# Shaping an antibody against TusC

The target is the sulfurtransferase complex subunit TusC from Pseudomonadota.

Target sequence: MQRKKILFVFRRAPFDGNRPSELLDAAMMAAAFGQEVELAFLDDGVFLFSADPQTMKGQFDELGDSDIDHIWVERDSLVERRLTLPAGPLPLDLLDRSELTRIIAGADAVVSG

Starting antibody Fv, with each chain numbered sequentially: VH: QVQLKESGPGLVAPSQSLSITCTVSGFSLAKYAFNWVRQPPGKGLEWLGMIWSAGSTTYNSALKSRLSISKDNSKSQVFLKMNSLHTDDTARYYCARWGNSNTEYWGQGTTLTVSS VL: DIQMTQSPASLSASVGETVTITCRASGNIGWALAWYQQKQGKSPQLLVYYADDLGDGVPSRFSGSGSGTQYSLKINSLQPEDFGSYYCQHQDYLSSTFGGGTKLEIK

Modelled complex:
Amino acid sequence: MQRKKILFVFRRAPFDGNRPSELLDAAMMAAAFGQEVELAFLDDGVFLFSADPQTMKGQFDELGDSDIDHIWVERDSLVERRLTLPAGPLPLDLLDRSELTRIIAGADAVVSG
Amino acid sequence: QVQLKESGPGLVAPSQSLSITCTVSGFSLAKYAFNWVRQPPGKGLEWLGMIWSAGSTTYNSALKSRLSISKDNSKSQVFLKMNSLHTDDTARYYCARWGNSNTEYWGQGTTLTVSS
Amino acid sequence: DIQMTQSPASLSASVGETVTITCRASGNIGWALAWYQQKQGKSPQLLVYYADDLGDGVPSRFSGSGSGTQYSLKINSLQPEDFGSYYCQHQDYLSSTFGGGTKLEIK
Repeated sequence: MQRKKILFVFRRAPFDGNRPSELLDAAMMAAAFGQEVELAFLDDGVFLFSADPQTMKGQFDELGDSDIDHIWVERDSLVERRLTLPAGPLPLDLLDRSELTRIIAGADAVVSG
Repeated sequence: QVQLKESGPGLVAPSQSLSITCTVSGFSLAKYAFNWVRQPPGKGLEWLGMIWSAGSTTYNSALKSRLSISKDNSKSQVFLKMNSLHTDDTARYYCARWGNSNTEYWGQGTTLTVSS
Repeated sequence: DIQMTQSPASLSASVGETVTITCRASGNIGWALAWYQQKQGKSPQLLVYYADDLGDGVPSRFSGSGSGTQYSLKINSLQPEDFGSYYCQHQDYLSSTFGGGTKLEIK
């Protein structure tokens, strides 16, 4: 049985306070059950990175503890919102619009909320 | 056995261009981001730029006009190019893998001397 | 661009002592701060990321703390292998800056 590559696309913030959104919960559950899960953040989805420092660290620790294979963040969405994004070993990449299009085209399934 | 190894010309004249290659083994280059960092003799670390797994690049703003980072996934190589060299560009140049773990890997570095 | 001011520039200490190194950022960088150790003639090695998370295999005598603009690396019960240089780094996905470094020498 081949693992399916599922891309969860976040155009809205992935947390409500410290609580994961329904979509983010689904992504983390799919990864926990062995699916190949990737996340993409664009538009207002990048507001994950606007939380206060204590909240943001908790959210990053939760993502790091998940079996998420990769996290994609669109550069223009960050720049337009004047957001910074802490660097570290989280499997996260910054990509341009054209690169995001290719990532979406390569996924076996795309889920958005 | 993740390994990164930088290779470059060693000695270059001022105003010329530099090309340094980081060759990786033990992992798929396509899955990770890479930093370039340099260290002048007896001085601290200076970040040069980064290439993301998908190929986008980000550069040190002070050096951006002279830097180019690229990669070739099929050859497992990341490239640093720097134009218009000054003697102040004399340094040890490192590549470092950055990615989906709390472990970071650095090459041993390669020394560039810029001298007429 | 964010500037990182690291202090002290050098520090002498004895084995068994506790030392603290600090970094100040020119603007709010949140948790986008890492600490590195570099021994003479070697490549840097990650100690701390996200301000206070230890890298794999890093001894628990190392700890990071801070937020906003003020950050610290603490080394409890200093060991002979801890002597060398230490760097803080602000790194987000758009830019990066190292602190000036701290040379930790045996007294």

Every complex here is a computed model, and every outcome a prediction rather than a measurement.

## 1. Heavy-chain T58Q, N100D, S101F; light-chain D92E

The starting design is our first template. Its heavy-chain T58 and S101 graze target R75 and P89, heavy-chain N100 rests on target P91, and light-chain D92 on target T84. Should these replacements weaken binding?

Yes, predicted binding is far worse. No reliable pose emerges, and no single replacement can be blamed.

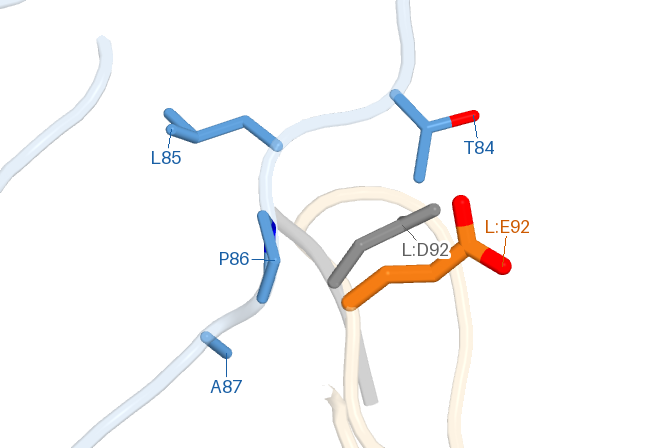
Light-chain D92E beside target T84–A87, with the old side chain gray, the new one orange and target residues blue. Only one of the repeated predictions is pictured each time, with dashes for its possible hydrogen bonds; the text follows the consensus of the predictions, so the two can differ.

## 2. Light-chain Y50K

Light-chain Y50 lies against target A87, G88 and P89. Say we put lysine there: gain, loss or no real change?

A large predicted loss, with no dependable pose. A flexible, charged side chain probably covers this loop less well than a flat ring.

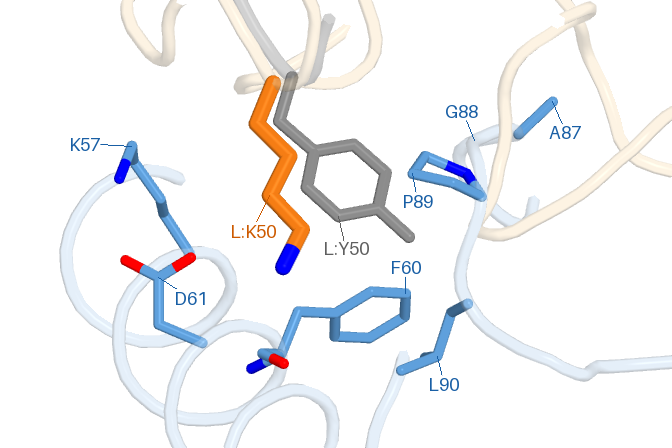
Light-chain Y50K, overlaid on the earlier pose, near target K57 and A87–L90.

## 3. Heavy-chain W98N

Heavy-chain W98, in CDR-H3, presses against target A87. What comes of replacing it with asparagine?

A steep reduction in predicted binding, and an uncertain complex. A small polar amide likely cannot replace tryptophan's broad nonpolar surface.

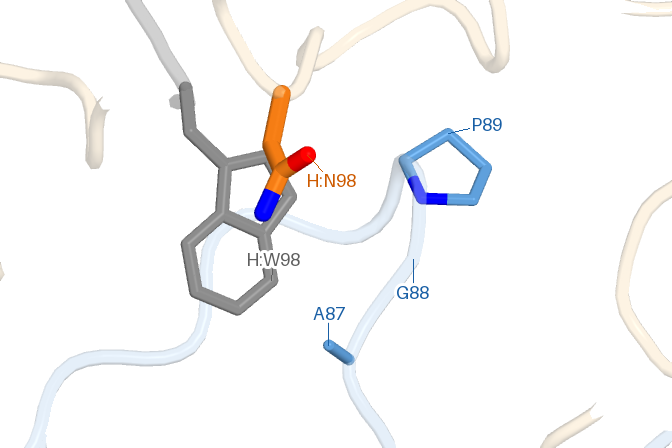
Heavy-chain W98N beside target A87, G88 and P89.

## 4. Light-chain D52I

Light-chain D52 forms a salt bridge with target K57. Does isoleucine here damage binding?

It does; modelled binding suffers badly, and the antibody finds no clear placement. Isoleucine cannot pair with lysine's charge, a plausible cause.

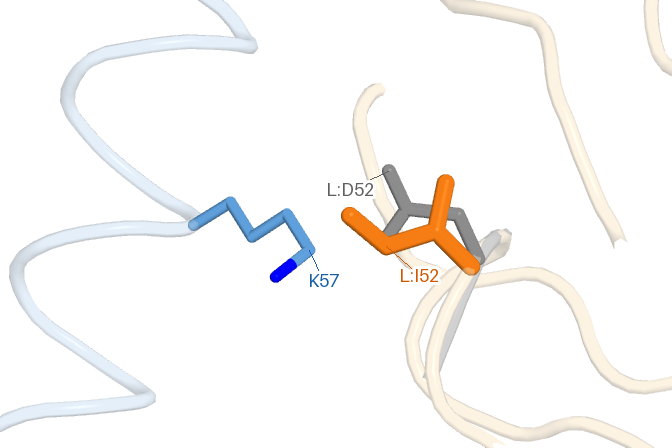
Light-chain D52I, overlaid on the earlier pose, near target K57.

## 5. Heavy-chain A54Y

Heavy-chain A54, in CDR-H2, touches target E99. Does the tyrosine variant bind more tightly?

No, it is predicted to bind far more weakly, without a trustworthy pose. The ring may be too large for a spot that accommodates a methyl group.

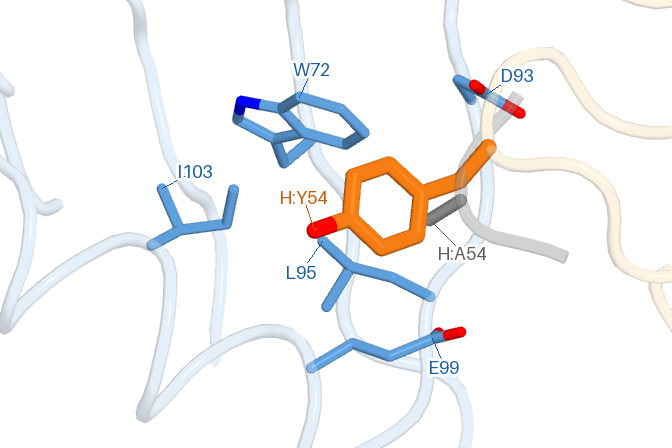
Heavy-chain A54Y among target W72, D93, L95, E99 and I103.

## 6. Heavy-chain T57D

Heavy-chain T57 hydrogen-bonds through its backbone to target R75. Should aspartate do worse than the template?

Yes, far worse in the prediction, leaving the pose unresolved. The contacts do not explain this, since aspartate has the same backbone and a charge that might seem to suit arginine.

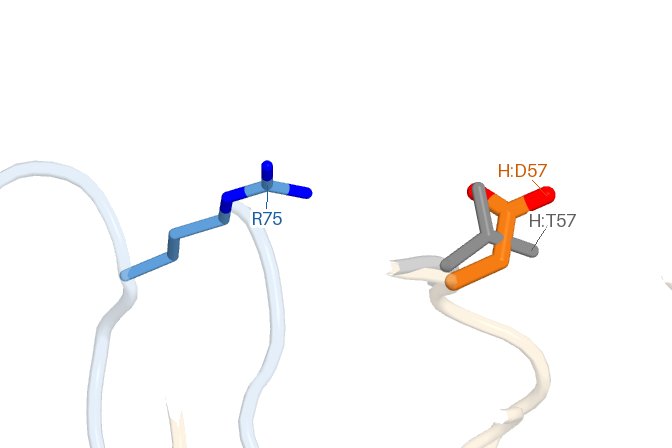
Heavy-chain T57D beside target R75.

## 7. Light-chain Y50V

Suppose valine replaces light-chain Y50, whose ring covers target A87–P89. Does binding rise, fall or hold?

Predicted binding falls sharply, and no convincing complex forms. Since lysine also fails here, the ring's size and shape probably matter beyond hydrophobicity alone.

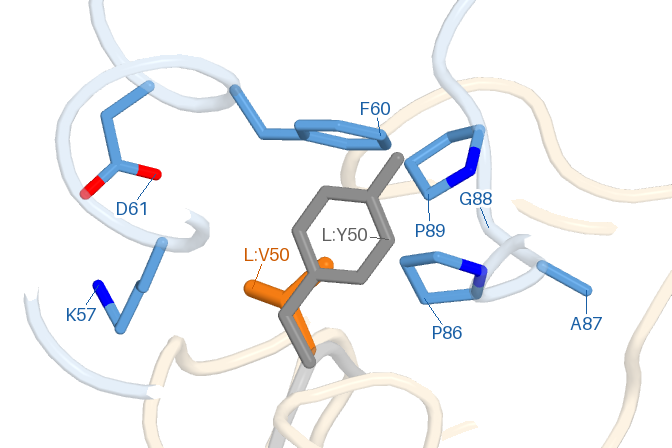
Light-chain Y50V, overlaid on the earlier pose, near target K57, F60 and P86–P89.

## 8. Light-chain D92S

Light-chain D92, in CDR-L3, leans on target T84. What is the outcome with serine?

A predicted improvement, so D92S joins the template. Serine keeps the contact and adds a hydrogen bond to the backbone of target T84, although light-chain Y50 loses touch with target A87. A small, neutral hydroxyl likely suits this loop edge better than a carboxylate, which is costly to take out of water.

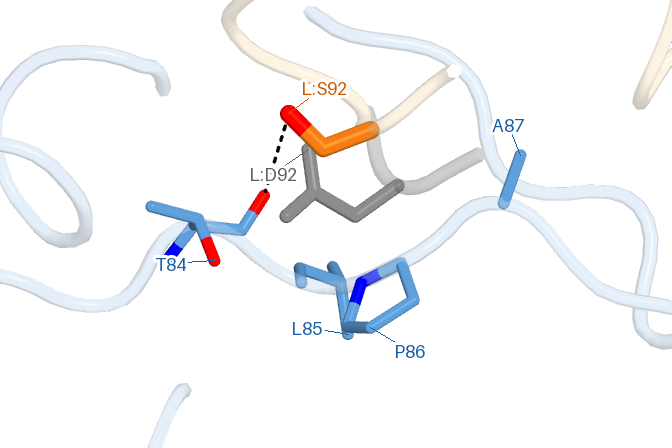
Light-chain D92S beside target T84–A87.

## 9. Light-chain G30Q

Light-chain G30, in CDR-L1, makes no lasting target contact. Does glutamine harm binding?

It doesn't; computed binding improves, and G30Q is carried forward. Glutamine reaches target P86, while light-chain Y93 gives up a hydrogen bond to target L90 and contact with target L94. The gain plausibly comes from adding surface where glycine offers none.

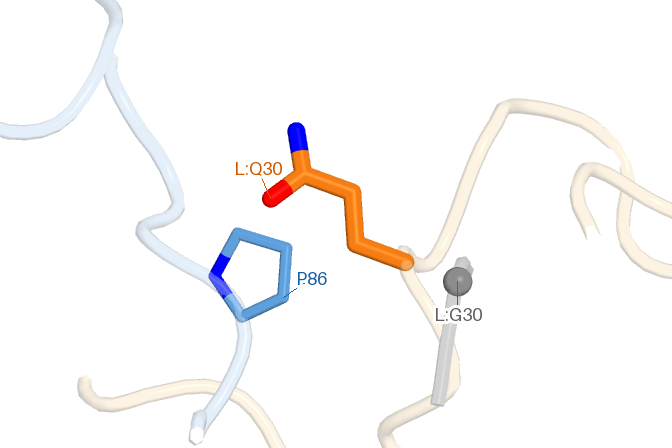
Light-chain G30Q beside target P86.

## 10. Light-chain I29H, A32I, Y50L, L94E

In the light chain, I29 brushes target P86, A32 meets target P86 and A87, Y50 covers target G88 and P89, and L94 nestles against target L78 and V79. Do these replacements tighten binding?

No, expected binding is far weaker, with no settled pose. Charge against a nonpolar helix, crowding or the lost ring could each contribute; this trial cannot separate them.

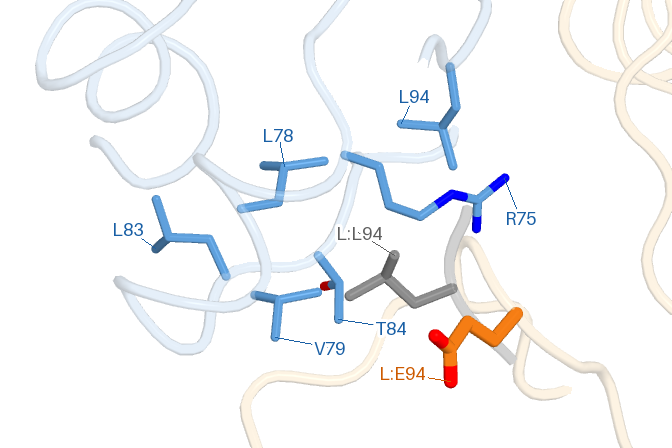
Light-chain L94E near target R75, L78, V79 and L94.

## 11. Heavy-chain W52Q, N102G; light-chain G55A, Q91A

Heavy-chain W52 rests on target L94, and light-chain Q91 shares a backbone hydrogen bond with target A87. Heavy-chain N102 and light-chain G55 have no consistent target contact. Should this variant bind worse?

No, it is predicted to bind better, and all four replacements enter the template. The pose shifts: heavy-chain Q52 contacts target D93 and hydrogen-bonds to the backbone of target L94, while light-chain A91 keeps its backbone bond.

Elsewhere in the heavy chain, Y32 and S53 reach target P89 and P91, and the A54 backbone bonds to target D93. Heavy-chain S56 releases target L95 and D96, and heavy-chain T57 releases target R75. A better polar fit along the target strand may explain the gain, but no replacement is tested alone.

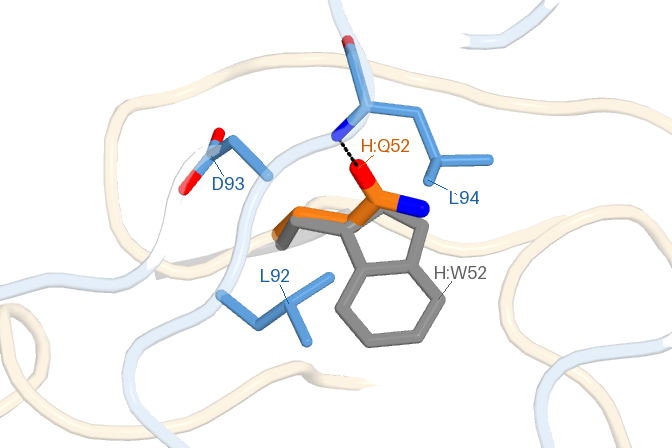
Heavy-chain W52Q near target L92–L94, with the earlier binder overlaid on the variant's pose.

## 12. Light-chain S92E

Light-chain S92 hydrogen-bonds to target T84. Say we introduce glutamate: gain, loss or little change?

A predicted loss. Glutamate still touches target T84 but lacks the hydrogen bond, and the pose moves. The light chain gains contacts with target T84, G88 and P89, while the heavy chain loses some with target P89, P91 and D93. As with aspartate, an acid seems less suitable than serine.

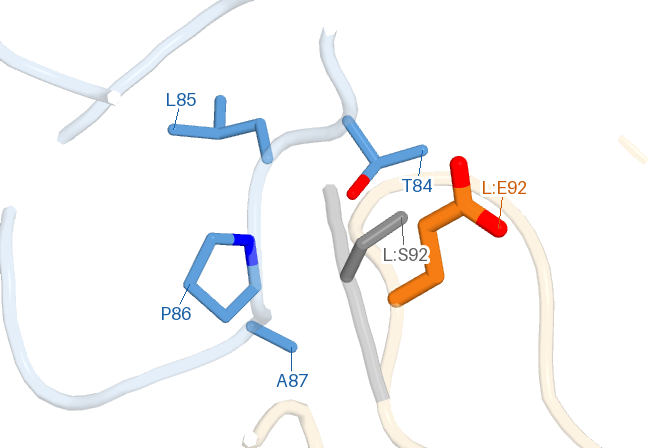
Light-chain S92E beside target T84–A87.

## 13. Heavy-chain G55I, G99F; light-chain W31F, Y50F

Heavy-chain G55 bonds through its backbone to target D93, and heavy-chain G99 skims target P89. Light-chain W31 spans target P53, M56, K57, F60 and P86, while light-chain Y50 now touches and backbone-bonds to target K57. What do these replacements bring?

A large reduction in predicted binding. Heavy-chain I55 keeps its bond and F99 meets target A87, but heavy-chain Y32 and W98 lose target P89. Light-chain F50 touches target K57, F60 and P86 without the hydrogen bond, and light-chain F31 retains only target P53. Losing tryptophan's reach is one possible cause among several.

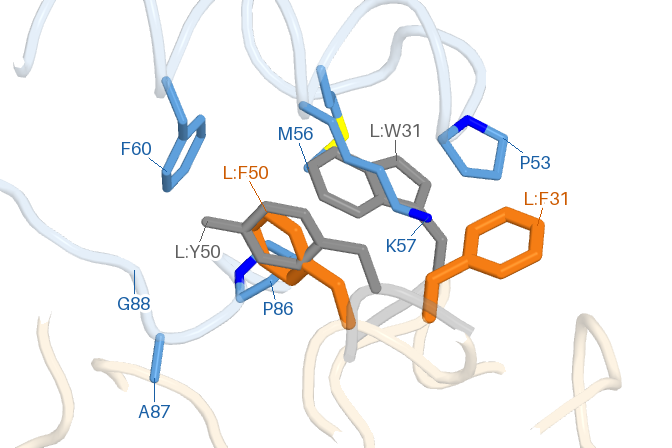
Light-chain Y50F and W31F near target P53, M56, K57, F60 and P86.

## 14. Heavy-chain E104Q

Heavy-chain E104, in CDR-H3, has no persistent target contact. Does swapping its acid for an amide hurt?

It does; predicted binding suffers. Glutamine makes no stable contact either, yet light-chain Y49 and Y50 gain contacts while the heavy chain loses some with target P89, P91 and D93. The effect is presumably indirect, perhaps through loop shape or charge.

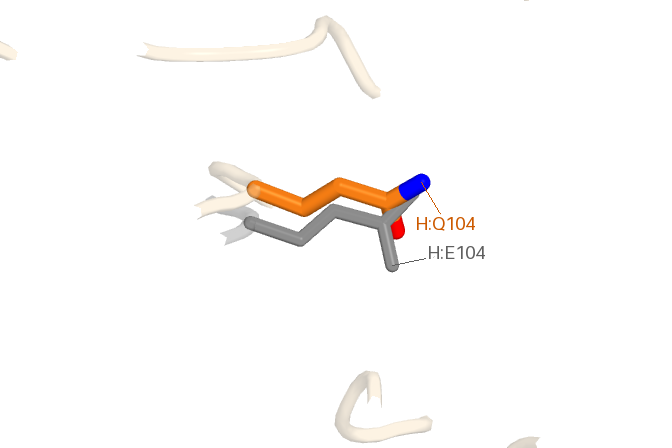
Heavy-chain E104Q, with no target residue close enough to draw.

## 15. Light-chain S92R

The template's light-chain S92 still hydrogen-bonds to target T84. Does arginine give tighter binding?

No, modelled binding is far weaker, with no credible pose. Serine outperforms aspartate, glutamate and arginine, suggesting that this site prefers a small, uncharged side chain.

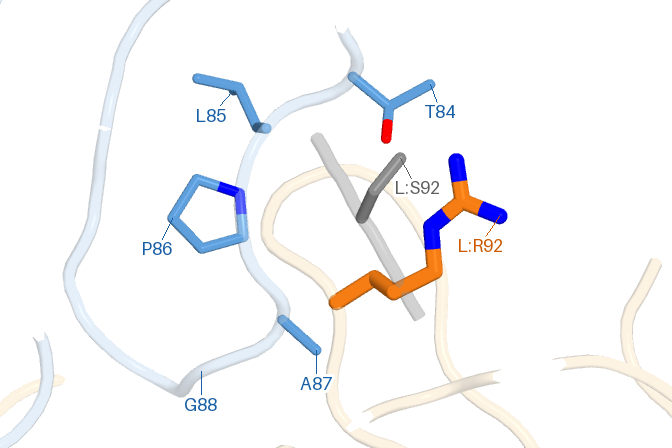
Light-chain S92R beside target T84–G88.

## What TusC wants from a binder

The best design comes from trial 11 and is predicted to bind far better than the start. It carries heavy-chain W52Q and N102G with light-chain G30Q, G55A, Q91A and D92S.

Final sequence: VH: QVQLKESGPGLVAPSQSLSITCTVSGFSLAKYAFNWVRQPPGKGLEWLGMIQSAGSTTYNSALKSRLSISKDNSKSQVFLKMNSLHTDDTARYYCARWGNSGTEYWGQGTTLTVSS VL: DIQMTQSPASLSASVGETVTITCRASGNIQWALAWYQQKQGKSPQLLVYYADDLADGVPSRFSGSGSGTQYSLKINSLQPEDFGSYYCQHASYLSSTFGGGTKLEIK

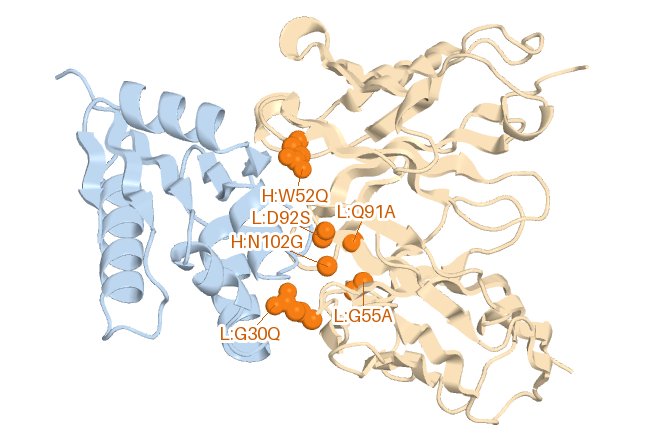
The final complex, with the target pale blue, the binder pale orange and side chains that differ from the start as orange spheres.

The predictions favor aromatic cover and hydrogen bonds along the target's T84–P91 loop. Heavy-chain Y32 and W98 and light-chain Y93 supply the rings. Neutral, polar light-chain Q30 and S92 bond to target T84, while the backbones of light-chain A91 and Y93 pair with target A87 and L85.

Around target K57, they favor large aromatics at light-chain 31 and 50 and salt-bridging acids at light-chain 52 and 53. Along target D93 and L94, they favor hydrogen bonds from heavy-chain Q52 and the small residues at heavy-chain 53–56. Light-chain L94 adds nonpolar contact with target L78.

The models argue against charge at light-chain 92, bulk at heavy-chain 54 and aspartate at heavy-chain 57. They also disfavor removing the rings of heavy-chain W98 and light-chain Y50, or the acids of light-chain D52 and heavy-chain E104, even though the last makes no steady contact with TusC.